# Designing a minibinder for a bacterial DUF2442 domain-containing protein

Target sequence: MRTHKVLNITNTKLLDGYRIALSFDDGHQQIVDFTPFLSSSHHPCVRAYLDPSLFAQFDLRHGELVWGDFDLCFPIMDLYNNTLLHDGERLAVA

Starting binder: QEEEKEYEKELKELYKRLERNMEQYIEDMNSNDDEDIGDQLKKKIKMYEKMLKRFQKMLILFLYPKKKNQ

Structure prediction before any mutation:
């Protein structure tokens, strides 16, 4: 059996607010709440995604979660481990 | 210095983690014999290169809007 460390997101589902349910090709599932990251930033290009219609326009490209023309992307392990921000605010599974 | 940069600490940390993630993909591609996995990683790396260049440019302009003229 071959084990390789290349993770891919295979499915996404927009939930309420700024939460996205993610399925990974190793069978792992995670729910990530982007609210703390989006609301804590002062960068206008990041804060634009507080607009729900813009936030909803995420896409999967080559197994990676992205928005726009690469305006916003997160390392796959941050999504896998639900660690977008420093560990001061945990994201809970609903 | 007096700008404190603290309010964008999370963005800077995200940029560094994205950079490290791309570096890991490069290492995985260089050490992988599987052509399909190598091609997949190559596409991810190209996407990350574009994103990091755009992200870095936007981050620099936001934090240091007049740096080029100084």
């Amino acid at each position: 059996m071959r084990t390789h460390k290349v993770l891919n997101i295979t499915n996404t589902k927009l939930l309420d607010g700024y939460r996205i349910a993610l399925s990974f090709d190793d069978g792992h599932q995670q729910i990530v709440d982007f609210t703390p990251f989006l609301s804590s930033s002062h960068h206008p290009c990041v804060r634009a995604y507080l607009d729900p219609s813009l936030f909803a326009q995420f896409d999967l490209r080559h197994g990676e979660l992205v928005w726009g023309d690469f305006d916003l992307c997160f390392p796959i392990m941050d999504l896998y481990n639900n660690t977008l921000l420093h560990d001061g605010e945990r994201l809970a599974v609903a | 210095q007096e700008e404190e940069k603290e309010y964008e600490k999370e963005l800077k940390e995200l940029y560094k983690r994205l950079e490290r993630n791309m570096e890991q993909y490069i290492e995985d591609m260089n050490s992988n014999d599987d052509e399909d996995i190598g091609d997949q990683l190559k596409k991810k790396i190209k996407m990350y290169e574009k994103m990091l260049k755009r992200f870095q440019k936007m981050l620099i302009l936001f934090l240091y809007p007049k740096k080029k003229n100084q």

All structures and binding outcomes here come from computation, not measurement.

## The two helices

The starting binder is the first incumbent, the design to beat. Its Leu14 contacts target Phe37, Phe74 and Pro75, its Met47 contacts target Arg61, Glu64, Val66 and Phe70, and its Glu6 has no steady partner. Does binding survive E6I+L14M+M47L intact?

Yes, predicted binding is about the same, and the incumbent stays. Ile6 reaches target His42, while Met14 loses target Phe74 and Pro75 and Leu47 loses target Val66. Gains and losses may cancel.

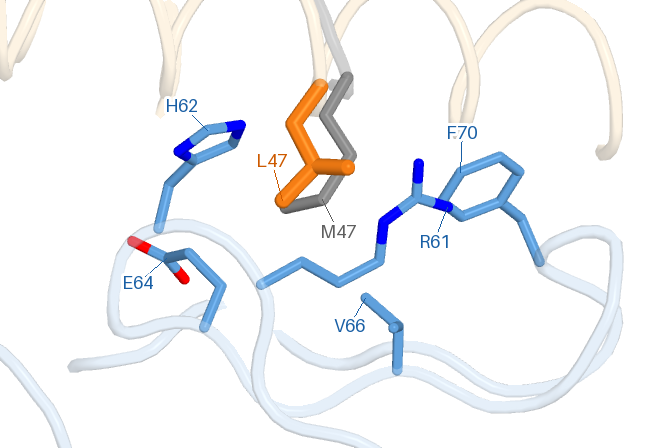
M47L, old side chain gray and new orange, with target Arg61, Glu64, Val66 and Phe70 in blue. Throughout, dashed lines are the polar contacts of just the one model drawn; the text counts only contacts that most of the models share.

Binder Lys43 rests on target His62 and Lys50 on target Phe70, while Ser31 makes no lasting contact. Does S31N+K43N+K50Q damage the interface?

No, binding is predicted to benefit, and this mutant becomes the incumbent. The three positions keep their contacts unchanged, but binder Asn21 gains hydrogen bonds to the target backbone at Ile76 and Met77, so the benefit may be indirect.

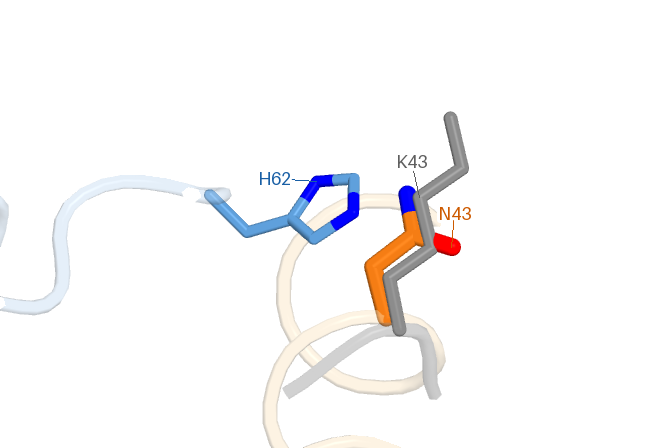
K43N beside target His62.

Binder Tyr7 contacts target Ser41 and His42, and Leu18 lies against target Phe74 and Pro75. Binder Tyr48 touches that proline and hydrogen-bonds to target Glu64 and the Ile76 backbone. Would Y7F+L18Y+Y48A be worth keeping?

No, predicted binding declines sharply. Phe7 shifts to target His43 and Tyr18 bonds to target Phe74's backbone, but Ala48 has no steady contact. Losing Tyr48's ring and hydroxyl is a likely cause, though not isolated here.

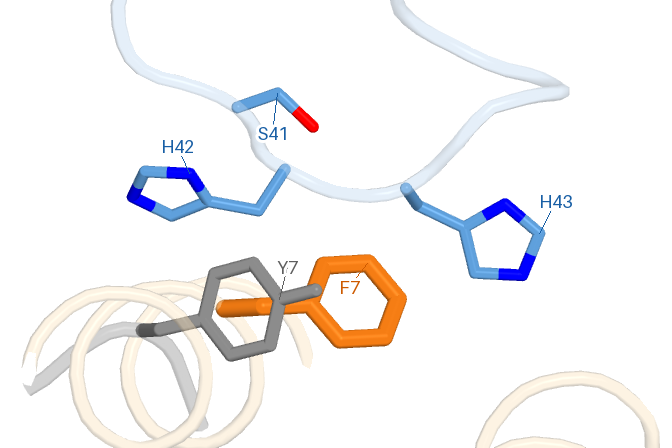
Y7F with target Ser41, His42 and His43.

Binder Lys44 forms a salt bridge with target Glu64, Tyr48's partner, and hydrogen-bonds to target Asn8 and the Leu7 and His62 backbones. Binder Glu10 touches target His86. Should you expect E10D+K44Q+Y48N to boost binding?

No, expect a large decline. The mutant cannot be placed reliably on the target, so its contacts are unknown. Removing a charge and an aromatic ring around target Glu64 plausibly dismantles an anchor.

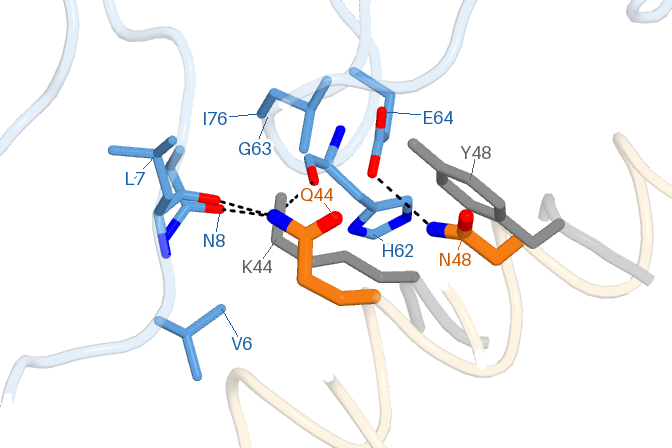
K44Q+Y48N with target Val6, Asn8, His62, Glu64 and Ile76.

## The connecting loop and second helix

Neither Asn32 in the binder's loop nor Phe55 in its second helix steadily touches the target. Does N32T+F55Q improve or worsen binding?

It improves predicted binding, and both mutations are carried forward. Thr32 only grazes target His4, while Gln55 contacts target Cys73 and hydrogen-bonds to the Phe70 backbone. An amide can make that bond where a phenyl ring cannot, although either mutation may contribute.

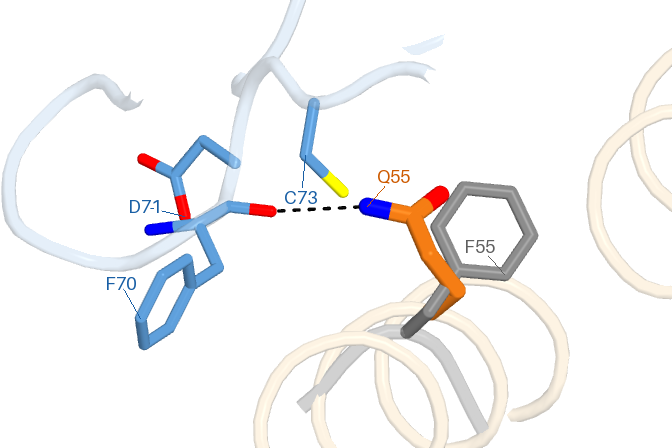
F55Q with target Phe70, Asp71 and Cys73.

Binder Asp33 has no steady partner, and Ile37 just brushes target His4 and Lys5. Is binding gained or reduced with D33S+I37D?

Neither, in the prediction, so the incumbent stays. Ser33 remains free and Asp37 settles against target Val6. In this design, the old side chains apparently have little to lose.

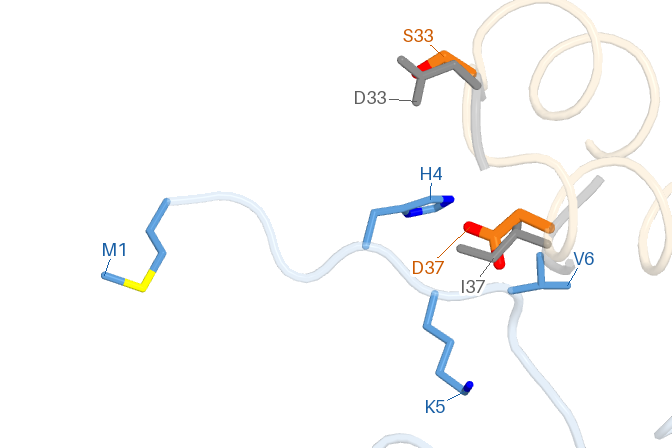
D33S+I37D with target Met1, His4, Lys5 and Val6.

## Around target His42 and His43

Binder Glu3 grazes target His42, Tyr7 hydrogen-bonds to target Ser41 and touches both histidines, and Leu14 meets target Phe37. Does binding survive E3Y+Y7F+L14Q intact?

Yes, it is predicted to hold, without displacing the incumbent. Tyr3 finds no partner, Phe7 keeps target His42, and Gln14 bonds to target Cys73's backbone. Binder Glu10 now bonds to target Ser41, perhaps covering for the missing hydroxyl.

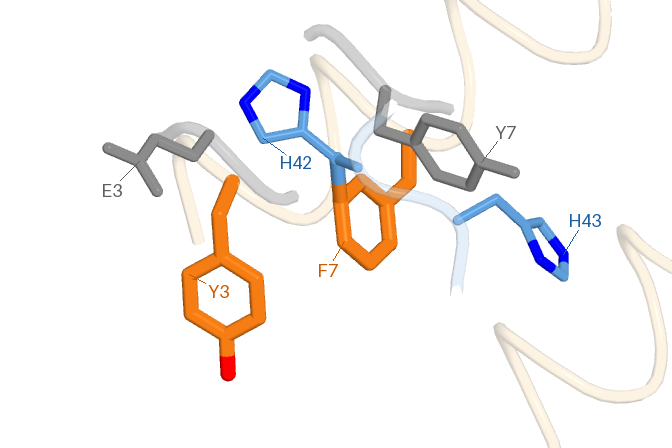
E3Y+Y7F near target His42 and His43, with the old binder overlaid on the new pose.

Binder Met58 lies against target His43 and Asp71, bonding to the histidine through its own backbone, while Ile37 skims target His4 and Lys5. Does I37D+M58F damage the interface?

Yes, modelled binding suffers. Asp37 gains a salt bridge to target Arg2, and Phe58 adds target Cys45 but lacks the backbone bond. Binder Tyr7 and Leu14 also lose contacts, which may help outweigh the gains.

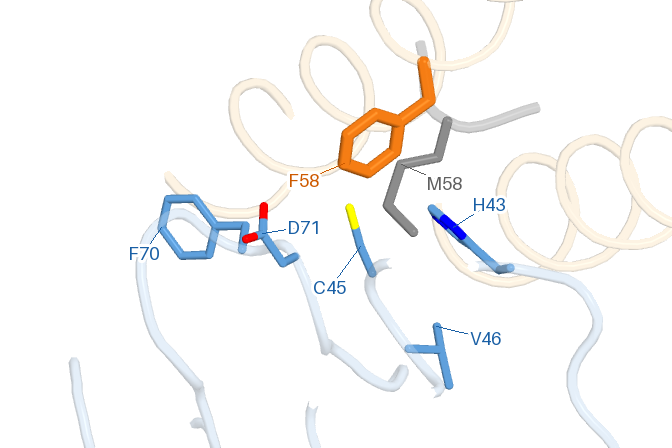
M58F with target His43, Cys45 and Asp71.

## Target Glu64 and the surface around Pro75

Binder Tyr25 and Tyr48 both hydrogen-bond to target Glu64, while Glu3 lightly touches target His42. Would E3D+Y25I+Y48K be worth adopting?

No, predicted binding falls steeply, and no dependable bound arrangement emerges. Lysine could in principle pair with glutamate, but it apparently cannot make up for two rings that supply both packing and hydrogen bonds.

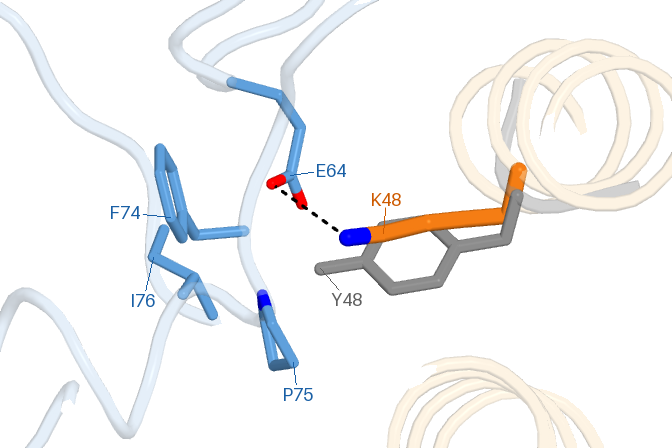
Y48K with target Glu64, Phe74, Pro75 and Ile76.

Binder Leu18 covers target Phe74 and Pro75, Asn21 bonds to the target's Ile76 and Met77 backbones, and Met58 contacts target His43 and Asp71. Should you expect a boost from L18F+N21S+M58A?

No, expect a large drop. Phe18 keeps leucine's partners and adds target Cys73, but Ser21 loses both hydrogen bonds and Ala58 touches only target Cys45. The two shortened side chains probably cannot reach their former partners.

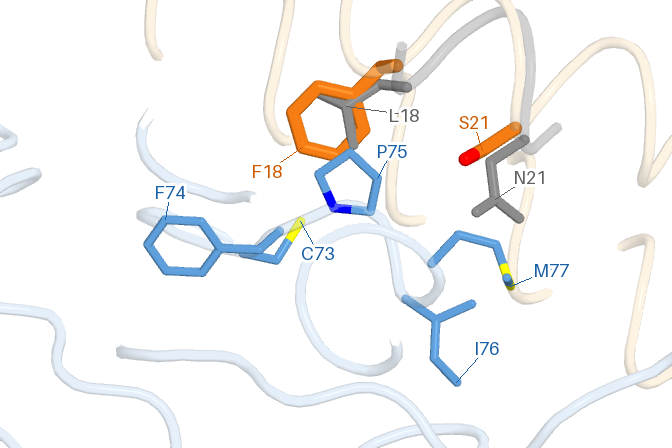
L18F+N21S with target Cys73, Phe74, Pro75, Ile76 and Met77.

Binder Arg17 pairs with target Asp78 and the Leu84 backbone, Arg54 pairs with target Asp71, and Glu4 brushes target His42. Does E4R+R17E+R54K improve or worsen binding?

Neither: the prediction looks neutral, and the incumbent remains. Arg4 is unengaged, and Glu17 sits near the like-charged target Asp78. Lys54 bridges target Asp69 and Asp71, possibly offsetting that repulsion.

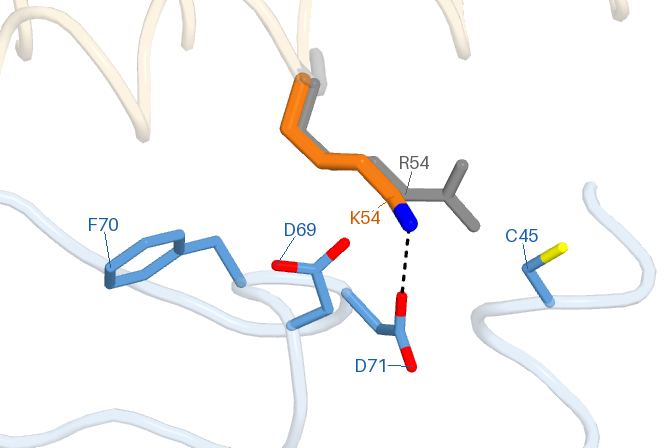
R54K with target Cys45, Asp69, Phe70 and Asp71.

Binder Leu14 touches target Phe37, Met47 spans target Arg61, His62, Glu64 and Phe70, and Met58 meets target His43 and Asp71. Is binding gained or reduced with L14M+M47L+M58F?

A gain is predicted, and this mutant becomes the incumbent. Met14 adds target Phe74, Leu47 trades target His62 for Val66, and Phe58 adds target Cys45. Each mutation has appeared in a neutral or weaker mutant, so the benefit of this hydrophobic repacking seems to depend on context.

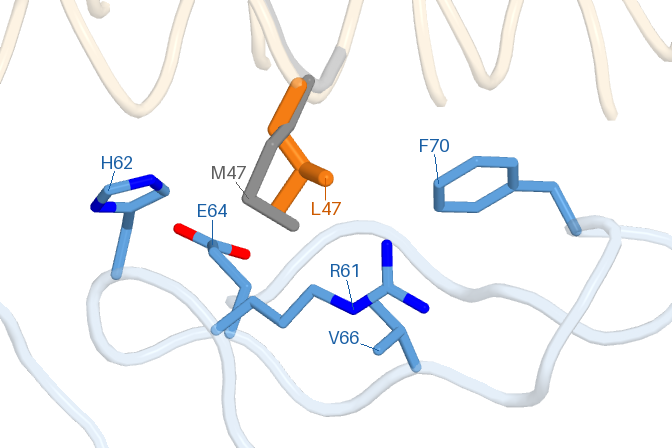
M47L with target Arg61, His62, Glu64, Val66 and Phe70.

## The target's N-terminus and the interface edges

Binder Asp33 now forms a salt bridge with target Arg2, Ile37 lies along target Thr3, His4 and Lys5, and Tyr7 contacts target His42 and His43. Does binding survive Y7A+D33S+I37D intact?

No, it is predicted to weaken. Ala7 retains both histidines and Asp37 contacts target Lys5 and Val6, but the salt bridge disappears, as do bonds from binder Asp28 and Asn31 to target Thr3. The once tolerated D33S+I37D may cost more with the loop engaged, though Y7A could contribute.

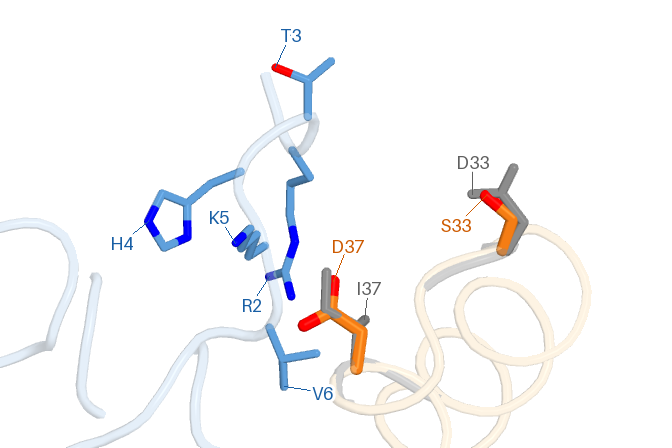
D33S+I37D with target Arg2, Thr3, His4, Lys5 and Val6.

Binder Glu27 lacks a steady partner, whereas Tyr7 meets target His42 and His43 and Asp33 pairs with target Arg2. Does Y7A+E27K+D33S harm the interface?

Yes, binding is expected to suffer. Ala7 still touches the histidines, but Lys27 and Ser33 are unengaged, and binder Asp28, Asn31 and Thr32 lose their bonds to target Thr3. Removing the loop's negative charge may release the target's N-terminus.

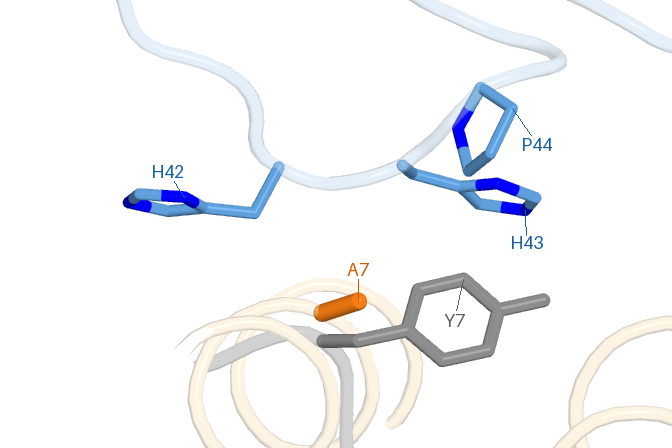
Y7A with target His42, His43 and Pro44.

Binder Glu6 touches target His42, Glu35 has no lasting contact, and Arg54 engages target Asp69, Phe70 and Asp71. Would E6I+E35S+R54K be worth keeping?

No, computed binding declines. Ile6 and Lys54 keep the same partners and Ser35 stays free, so local contacts do not explain the result. The hydrogen bonds to target Thr3 vanish again, even with binder Asp33 present.

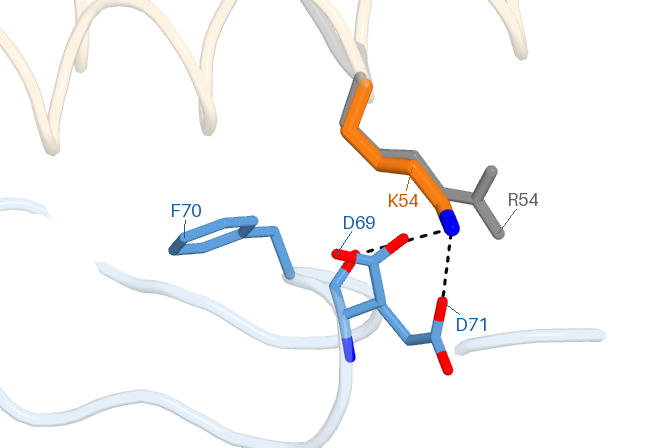
R54K with target Asp69, Phe70 and Asp71.

Binder Asp33 and Arg54 form salt bridges with target Arg2 and Asp71, respectively. Should you expect D33S+R54K to boost binding?

No, expect a decline. Lys54 bridges both target Asp69 and Asp71, but Ser33 loses target Arg2, and the bonds to target Thr3 go too. A loosened loop is a plausible cause, though neither mutation is tested alone.

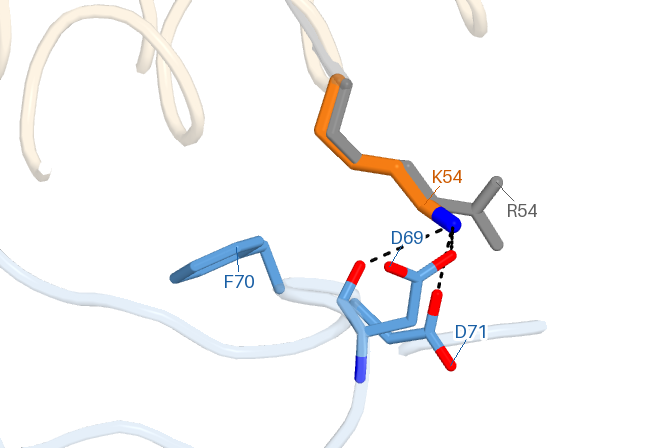
R54K beside target Asp69, Phe70 and Asp71.

## What this target wants from a binder

The best design overall carries L14M+S31N+N32T+K43N+M47L+K50Q+F55Q+M58F. It is predicted to bind far better than the start, with a confidently modelled interface.

Final binder: QEEEKEYEKELKEMYKRLERNMEQYIEDMNNTDDEDIGDQLKNKIKLYEQMLKRQQKFLILFLYPKKKNQ

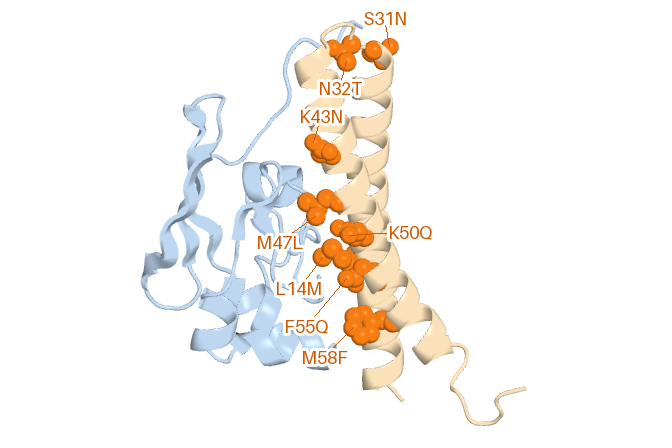
The final complex, target pale blue and binder pale orange, with side chains that differ from the start as orange spheres.

The predictions favor surrounding target Glu64 with binder Tyr25, Tyr48 and Lys44: two hydrogen-bonding rings and a positive charge. They also favor amides at binder positions 21 and 55 that reach the target backbone. Hydrophobic binder residues fill in around these, with Met14 and Leu18 near target Phe74, Leu47 and Met51 on target Phe70, and Phe58, favored alongside Met14 and Leu47, by target His43.

At the edges, the favored design keeps a positive side chain at position 54 for target Asp71, an acidic one at 33 for target Arg2, and a loop that hydrogen-bonds to target Thr3.

The predictions argue against replacing binder Tyr48, shortening Asn21 and residue 58 together, or loosening the engaged loop. Each warning rests on combined mutations, so the share of any single residue remains an inference.